The starting design is a 90-residue minibinder that lays two of its strands against strands of its target, the minor curlin subunit from Pseudomonas. All structures and outcomes here are computed, so they are plausible predictions that no experiment has checked.

Target: MSRWRGMCGALALALGGIDAGAADLLDNADLASGSELARTAAASTARIQQIGLANRAAIGQTGERLVALIRQTGAAQEAAIAQDGSELSAQIIQTGYANRARIDQQGNDNQAVIRQLGAYNDARIEQVGDGFKSSITQFGNHQNMQVRQYR

Starting binder: GIEIKVGVNGIEVELIPPPDRVLRAEVTLEEEKDKDGNTVWIVTLIIESIFINEGGEEEYNKVKLVIEEKDKKIAEKLYNKLKKEVDKLN

Predicted starting complex, target first:
């Protein structure tokens, strides 16, 4: 059952799955810099790659020139990206078990990246306004971090 | 994990829960140029810690936060508040 109904724009929902494609996990996130994401997004892009079991991901986009990428490797991980505005870039990379990540962006020219390696980590980035950039990287277990940028 | 709650002119950072032992806690402020030659300020927080699990085993944790800020005064305020919290850990 999708919880992301009713929004205009690209909506991608993937409920747990097995993907035989091997992804280069954390290093791939480093290759997808904010400027590279903006360069490749002549229009909005929403991509989800899941490898393993019971991973959940959702992307909601409203606006233009939006890039959202989610990559999950492992099990029982949850990721969500919500973007409303223009020239927004968000990336979530999770490797392991039961990690949770969320990025919410509203406005223009914002960039956010969350990287989690381990188990039971929780991270959230919220950006409301223009020109924000931040990233969270968690290595280990049971780590929680929240960042809010607004103006 | 580490519990740090800091707000600076529209930037709020919260890190929960606290660790069993802190190995390293560091915050830096560095000036850099973006691709267009504009000055930006990078605030980086790194915390390495030990969490002791239910079996009494030590588990290594590391968290890294990077915030790029175009306003020097906001970046300095964020750095100073994070530095104060980091100093309590060392």
């Amino acid at each position: 059952m999708s919880r992301w109904r009713g929004m205009c724009g690209a909506l991608a929902l993937a409920l747990g799955g097995i993907d035989a494609g091997a992804a280069d996990l954390l290093d791939n996130a480093d290759l997808a810099s904010g400027s590279e994401l903006a360069r490749t997004a002549a229009a909005s892009t929403a991509r989800i790659q899941q490898i393993g079991l019971a991973n959940r991901a959702a992307i909601g986009q409203t606006g233009e020139r939006l890039v959202a990428l989610i990559r999950q490797t492992g099990a029982a991980q949850e990721a969500a990206i919500a973007q409303d505005g223009s020239e927004l870039s968000a990336q979530i990379i999770q490797t392991g078990y039961a990690n949770r990540a969320r990025i919410d962006q509203q406005g223009n020219d914002n960039q956010a990246v969350i990287r989690q390696l381990g188990a039971y980590n929780d991270a959230r980035i919220e950006q409301v306004g223009d020109g924000f950039k931040s990233s969270i990287t968690q290595f280990g277990n049971h780590q929680n971090m929240q960042v809010r940028q607004y103006r | 994990g580490i519990e740090i709650k800091v707000g600076v002119n529209g930037i709020e950072v919260e890190l929960i829960p606290p660790p069993d032992r802190v190995l390293r806690a560091e915050v830096t402020l560095e000036e850099e140029k973006d691709k267009d030659g504009n000055t930006v300020w990078i605030v980086t927080l790194i915390i390495e810690s030990i969490f002791i699990n239910e079996g009494g085993e030590e588990e290594y944790n590391k968290v890294k936060l990077v915030i790029e800020e175009k306003d020097k005064k906001i970046a300095e305020k964020l750095y100073n508040k994070l530095k104060k919290e980091v100093d309590k850990l060392n």

Residues numbered above 100 belong to the target, and all others named here to the binder. The binder's second strand and the loop before it form backbone hydrogen bonds with Asn144, Gln146, Arg148 and Tyr150, while its fifth strand pairs with Lys133, Ser135, Thr137 and Phe139. Leu15, Val63 and Leu65 gather around the target's Met145. This design is the first running best.

## Lys62His

Would you keep the Lys62His variant or drop it? Either way; predicted binding hardly shifts.

Histidine retains the fifth strand's backbone bond to Phe139 and also rests against that residue. The binder moves, however: its N-terminal residues meet Asn144 and Met145, while Gly10 and Glu12 lose their bonds to Tyr150 and Arg148. These changes may cancel, and the start remains the running best.

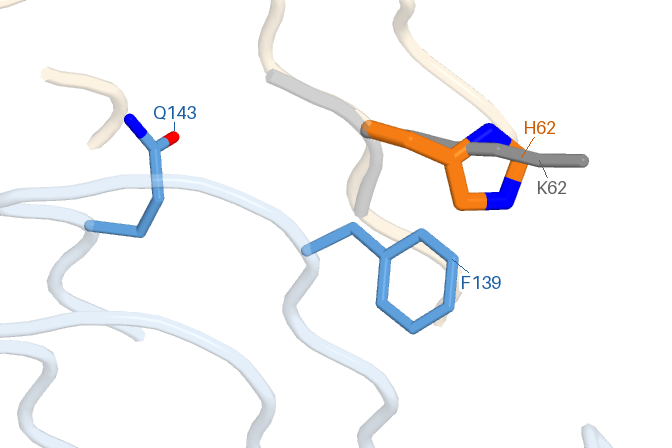
Lys62His beside target Phe139 and Gln143, with the old side chain gray, the new one orange and target residues blue. These views use one predicted model apiece and draw its polar contacts as dashes; the text goes by what most predictions agree on, which may be fewer bonds.

## Pro19Ala and Val66Tyr

How should the variant with Pro19Ala and Val66Tyr rank against the running best? Far above it in predicted binding, so both mutations carry forward.

In the fifth strand, Tyr66 keeps valine's backbone bond to Ser135 and adds contact with Lys133, whose long side chain suits an aromatic neighbour. Loop position 19 has no lasting target contact before or after, though Pro18 now meets His142. Either mutation could contribute.

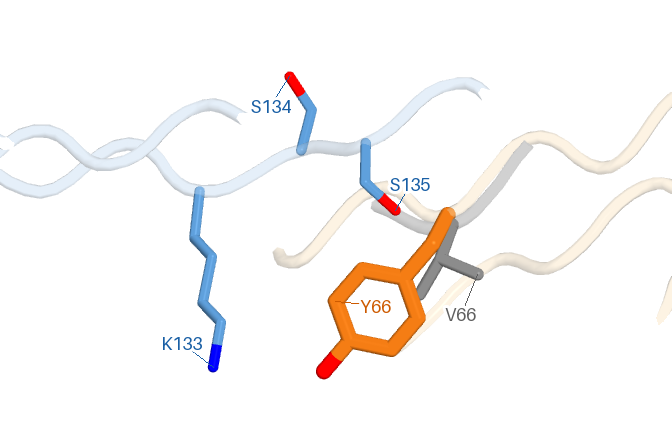
Val66Tyr with target Lys133, Ser134 and Ser135.

## Asn61Gln and Lys70Asn

What is the net effect of Asn61Gln with Lys70Asn? A loss in predicted binding.

Gln61 still bonds to the backbone of Asn141 and adds a hydrogen bond to Gln143, while loop position 70 stays at the fringe of the interface. Val63 gains contacts, but Leu65 leaves Met145, and that lost hydrophobic packing may outweigh the additions.

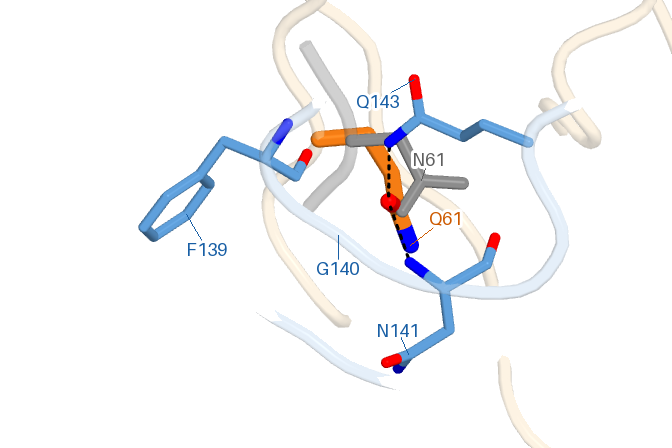
Asn61Gln with target Phe139, Gly140, Asn141 and Gln143.

## Pro18Ile

What's the verdict on Pro18Ile? Neutral, with modelled binding about the same.

Proline in this loop touches His142 and Gln143, whereas isoleucine touches only His142. Val63 picks up Gln138 and Gln143, which may compensate. Proline stays.

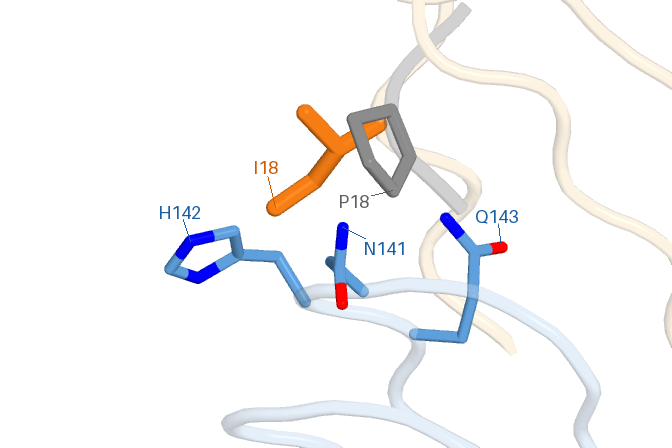
Pro18Ile with target Asn141, His142 and Gln143.

## Tyr60Ser

Does Tyr60Ser strengthen binding? No, binding is predicted to weaken.

Tyrosine in the fifth strand lies against Phe139, which the much smaller serine only grazes. Lys62 gains contact with Phe139 but apparently cannot replace the aromatic ring.

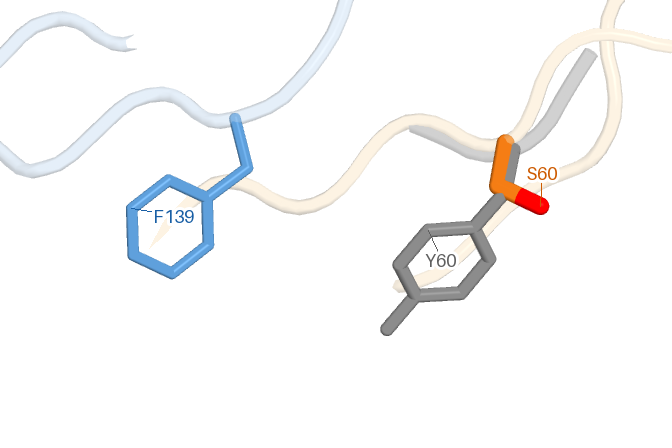
Tyr60Ser beside target Phe139.

## Ile16Ser

Would you keep or drop Ile16Ser? Keep it; predicted binding improves, and this becomes the running best.

Both residues make the same backbone bond from the second strand to Asn144, so the contacts do not explain the gain. A small polar side chain may simply sit more comfortably beside asparagine.

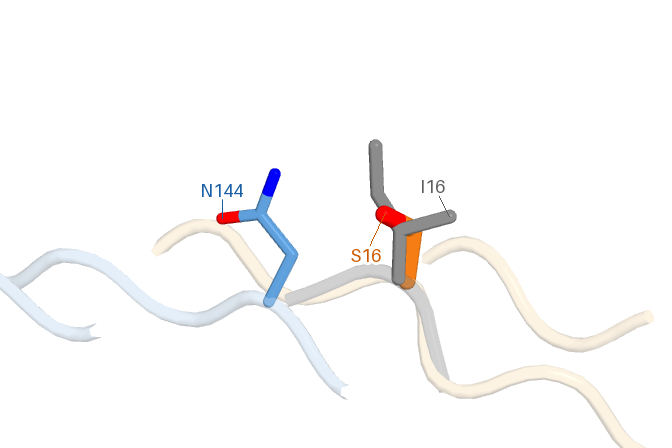
Ile16Ser beside target Asn144.

## Glu14Ala

Where does Glu14Ala rank against the running best? Level with it in computed binding, so glutamate stays.

Alanine gives up a side-chain hydrogen bond to Gln146 but preserves the backbone pairing, and Pro17 gains contact with Gln143. The backbone seems to matter most at this second-strand position.

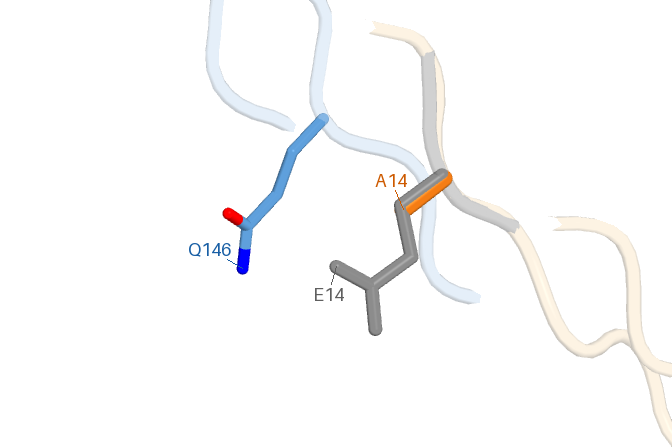
Glu14Ala beside target Gln146.

## Ile74Glu

What does Ile74Glu do to binding overall? It brings a predicted net loss.

Isoleucine, in the binder's helix, only brushes Arg151, and glutamate forms no lasting contact despite its complementary charge. So small a contact change leaves the loss unexplained.

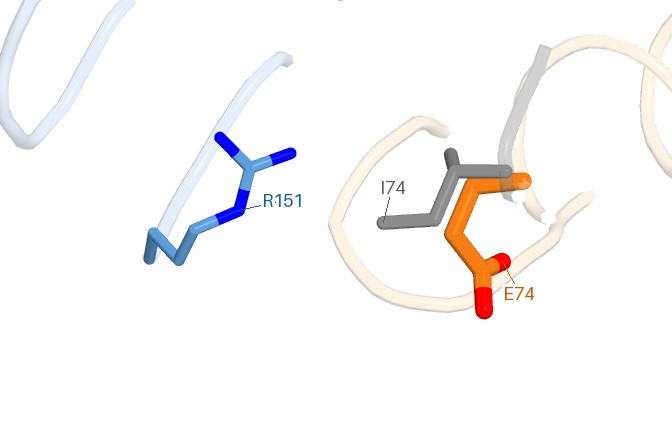
Ile74Glu with target Arg151.

## Glu12Arg and Lys70Thr

What's the verdict on Glu12Arg with Lys70Thr? Unfavourable, with weaker binding expected.

Arg12 holds the second strand's backbone bond to Arg148, but loses glutamate's contact with Tyr150 and brings a positive charge close to Arg148. Position 70 remains peripheral. Repulsion is a likely cause, although neither mutation is tested alone.

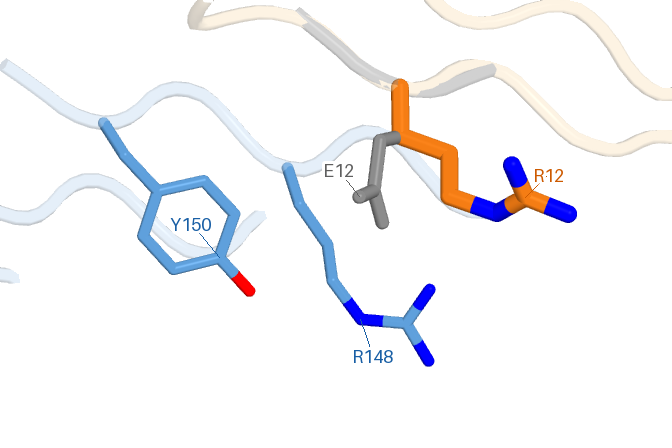
Glu12Arg with target Arg148 and Tyr150.

## Val13Thr

Does Val13Thr strengthen binding? No, predicted binding stays about the same.

Valine in the second strand only skims Gln146 and Val147. The similarly sized threonine bonds to the Gln146 backbone and meets Val147, as Ile67 now does too. The cost of shielding a hydroxyl from water may offset these gains, and valine stays.

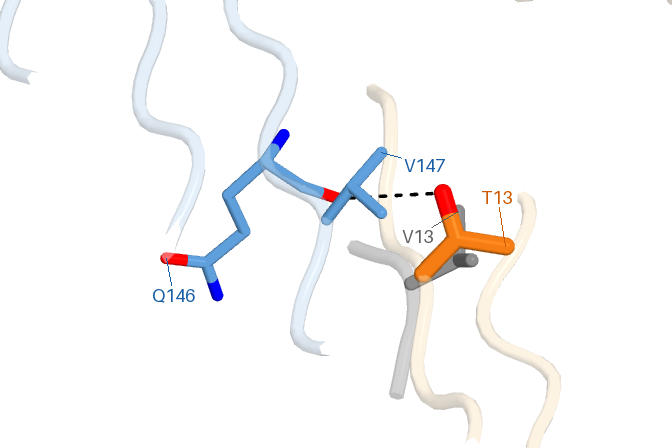
Val13Thr with target Gln146 and Val147.

## Val13Leu

Is Val13Leu one to keep or drop? Either would do; modelled binding is essentially unchanged.

The longer leucine settles against Val147, which valine scarcely reaches, yet the extra contact brings no evident benefit. The running best retains valine.

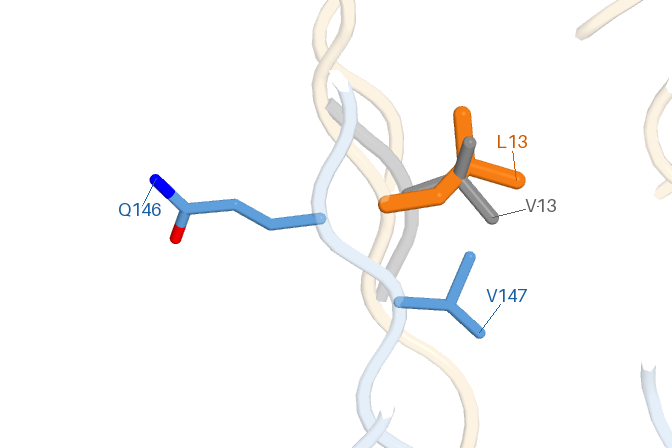
Val13Leu with target Gln146 and Val147.

## Lys64Glu and Tyr66Val

How does the variant with Lys64Glu and Tyr66Val rank? Below the running best in predicted binding.

The backbone bonds to Thr137 and Ser135 survive, but returning to valine removes the contact with Lys133. This fits a useful role for Tyr66, though the charge reversal at position 64 may share responsibility.

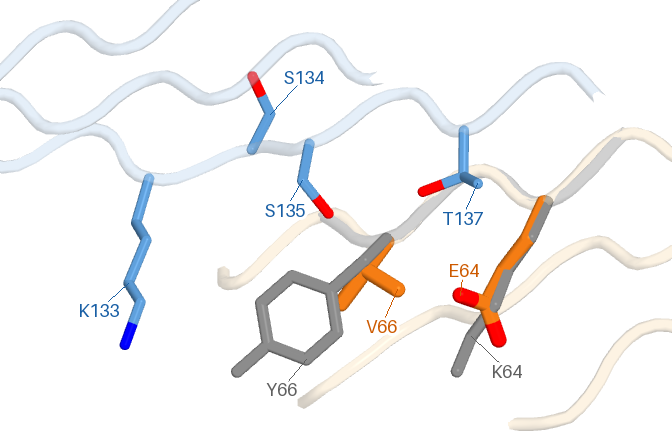
Tyr66Val and Lys64Glu with target Lys133, Ser134, Ser135 and Thr137.

## Glu59Gln and Ile67Gln

What is the net effect of Glu59Gln with Ile67Gln? A large loss in predicted binding.

Both lie in the fifth strand. Glu59 bonds to Asn141, while Gln59 bonds to that residue's backbone and touches Gly140 and Gln143. Gln67 trades isoleucine's faint contacts, including Val147, for Phe132. The binder shifts, separating Pro18 from His142 and Gln143 and breaking Asn61's bond to Asn141. New contacts elsewhere apparently fail to compensate, and neither mutation can be singled out.

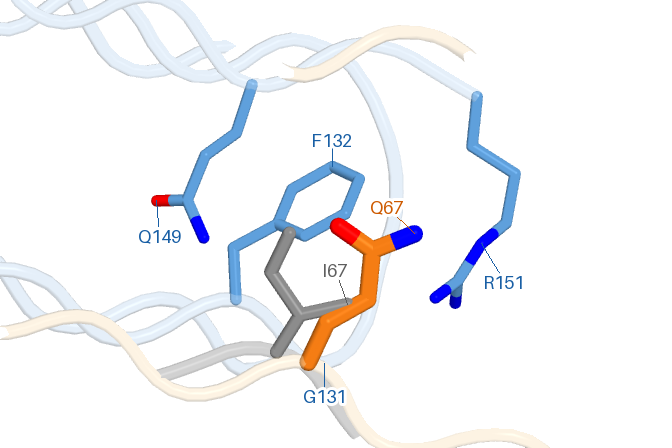
Ile67Gln with target Gly131, Phe132, Gln149 and Arg151, with the old binder overlaid on the new pose.

## Val13Arg

What's the verdict on Val13Arg? Strongly unfavourable, with far weaker computed binding.

Arginine loses even valine's light contacts. The binder changes position, and Gly10 and Glu12 lose their backbone bonds to Tyr150 and Arg148. Since threonine and leucine are tolerated, a long, charged side chain probably fits poorly beside the hydrophobic Val147.

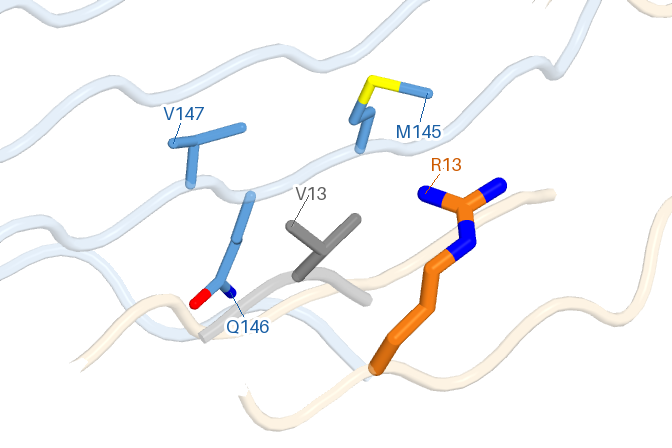
Val13Arg with target Met145, Gln146 and Val147.

## Lys62Thr and Leu65Met

Do Lys62Thr and Leu65Met together strengthen binding? No, it is expected to stay about the same, and neither carries forward.

Methionine covers Met145 and Val147 as leucine does. Thr62 keeps the backbone bond to Phe139 and adds packing there, while Tyr60 loses its own. These and other nearby exchanges appear to balance.

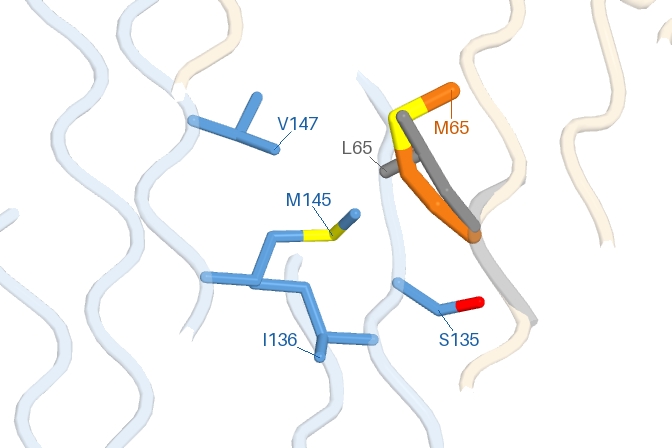
Leu65Met with target Ser135, Ile136, Met145 and Val147.

## Glu59Asp

Would you keep or drop Glu59Asp? Either way; predicted binding holds steady.

Aspartate hydrogen-bonds to Asn141 just as glutamate does, suggesting that either acidic side chain has enough reach. Glutamate stays.

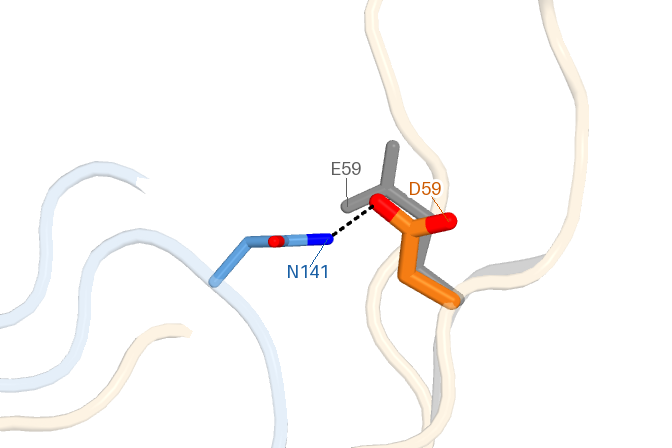
Glu59Asp beside target Asn141.

## Lys64Ile and Glu69Ser

Where does the variant with Lys64Ile and Glu69Ser rank? Far below the running best in modelled binding.

Ile64 preserves the backbone bond to Thr137. Further along the fifth strand, Ser69 loses glutamate's salt bridge to Arg151, and Leu65 also parts from Val147. The missing charge pair is a plausible cause, but both variants that replace Lys64 fare worse, so lysine may matter too.

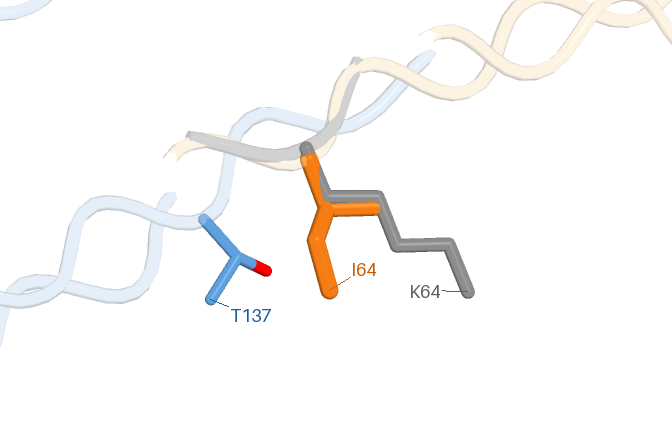
Lys64Ile beside target Thr137.

## Pro17Gln

What is the net effect of Pro17Gln? A gain in predicted binding, making this the running best.

At the end of the second strand, proline hardly reaches Gln143, whereas glutamine lies against it. Pro18 releases Gln143, and Phe51 gains contact with His142. A longer, flexible polar residue may suit this polar patch better.

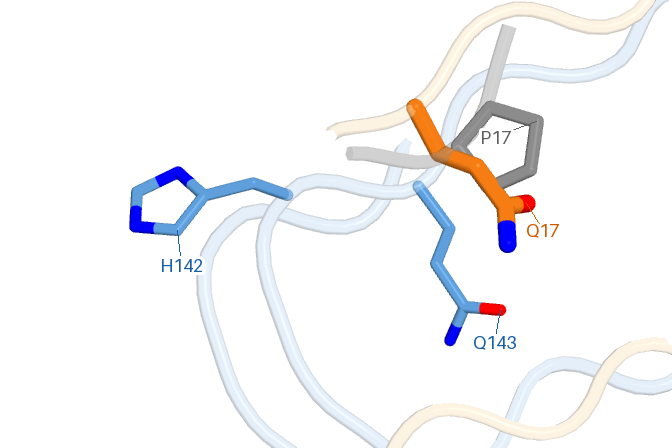
Pro17Gln with target His142 and Gln143.

## What this target wants

The best design overall carries Ile16Ser, Pro17Gln, Pro19Ala and Val66Tyr. Its interface is modelled with confidence, and it is predicted to bind far better than the start.

Final binder: GIEIKVGVNGIEVELSQPADRVLRAEVTLEEEKDKDGNTVWIVTLIIESIFINEGGEEEYNKVKLYIEEKDKKIAEKLYNKLKKEVDKLN

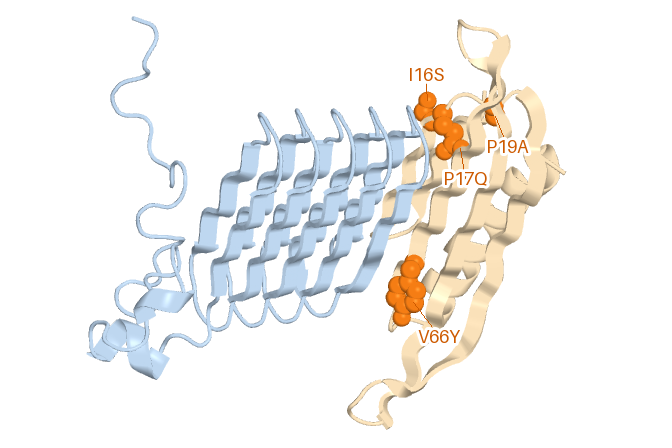
The final complex, with the target pale blue, the binder pale orange and side chains that differ from the start as orange spheres.

The predictions favour two binder strands paired backbone to backbone with the target, with hydrophobic residues at 15, 63 and 65 around Met145 and Val147. They favour an aromatic ring at 60 against Phe139, serine at 16 beside Asn144 and glutamine at 17 against Gln143. Variants with paired mutations also point, less firmly, to tyrosine at 66 beside Lys133 and to acidic residues at 12 and 69 facing Arg148 and Arg151.

There is some freedom at 14, 18 and 62, while 59 accepts either acid and 13 accepts valine, threonine or leucine. The predictions argue against arginine at 13, serine at 60 and glutamate at 74, and probably against a positive charge at 12.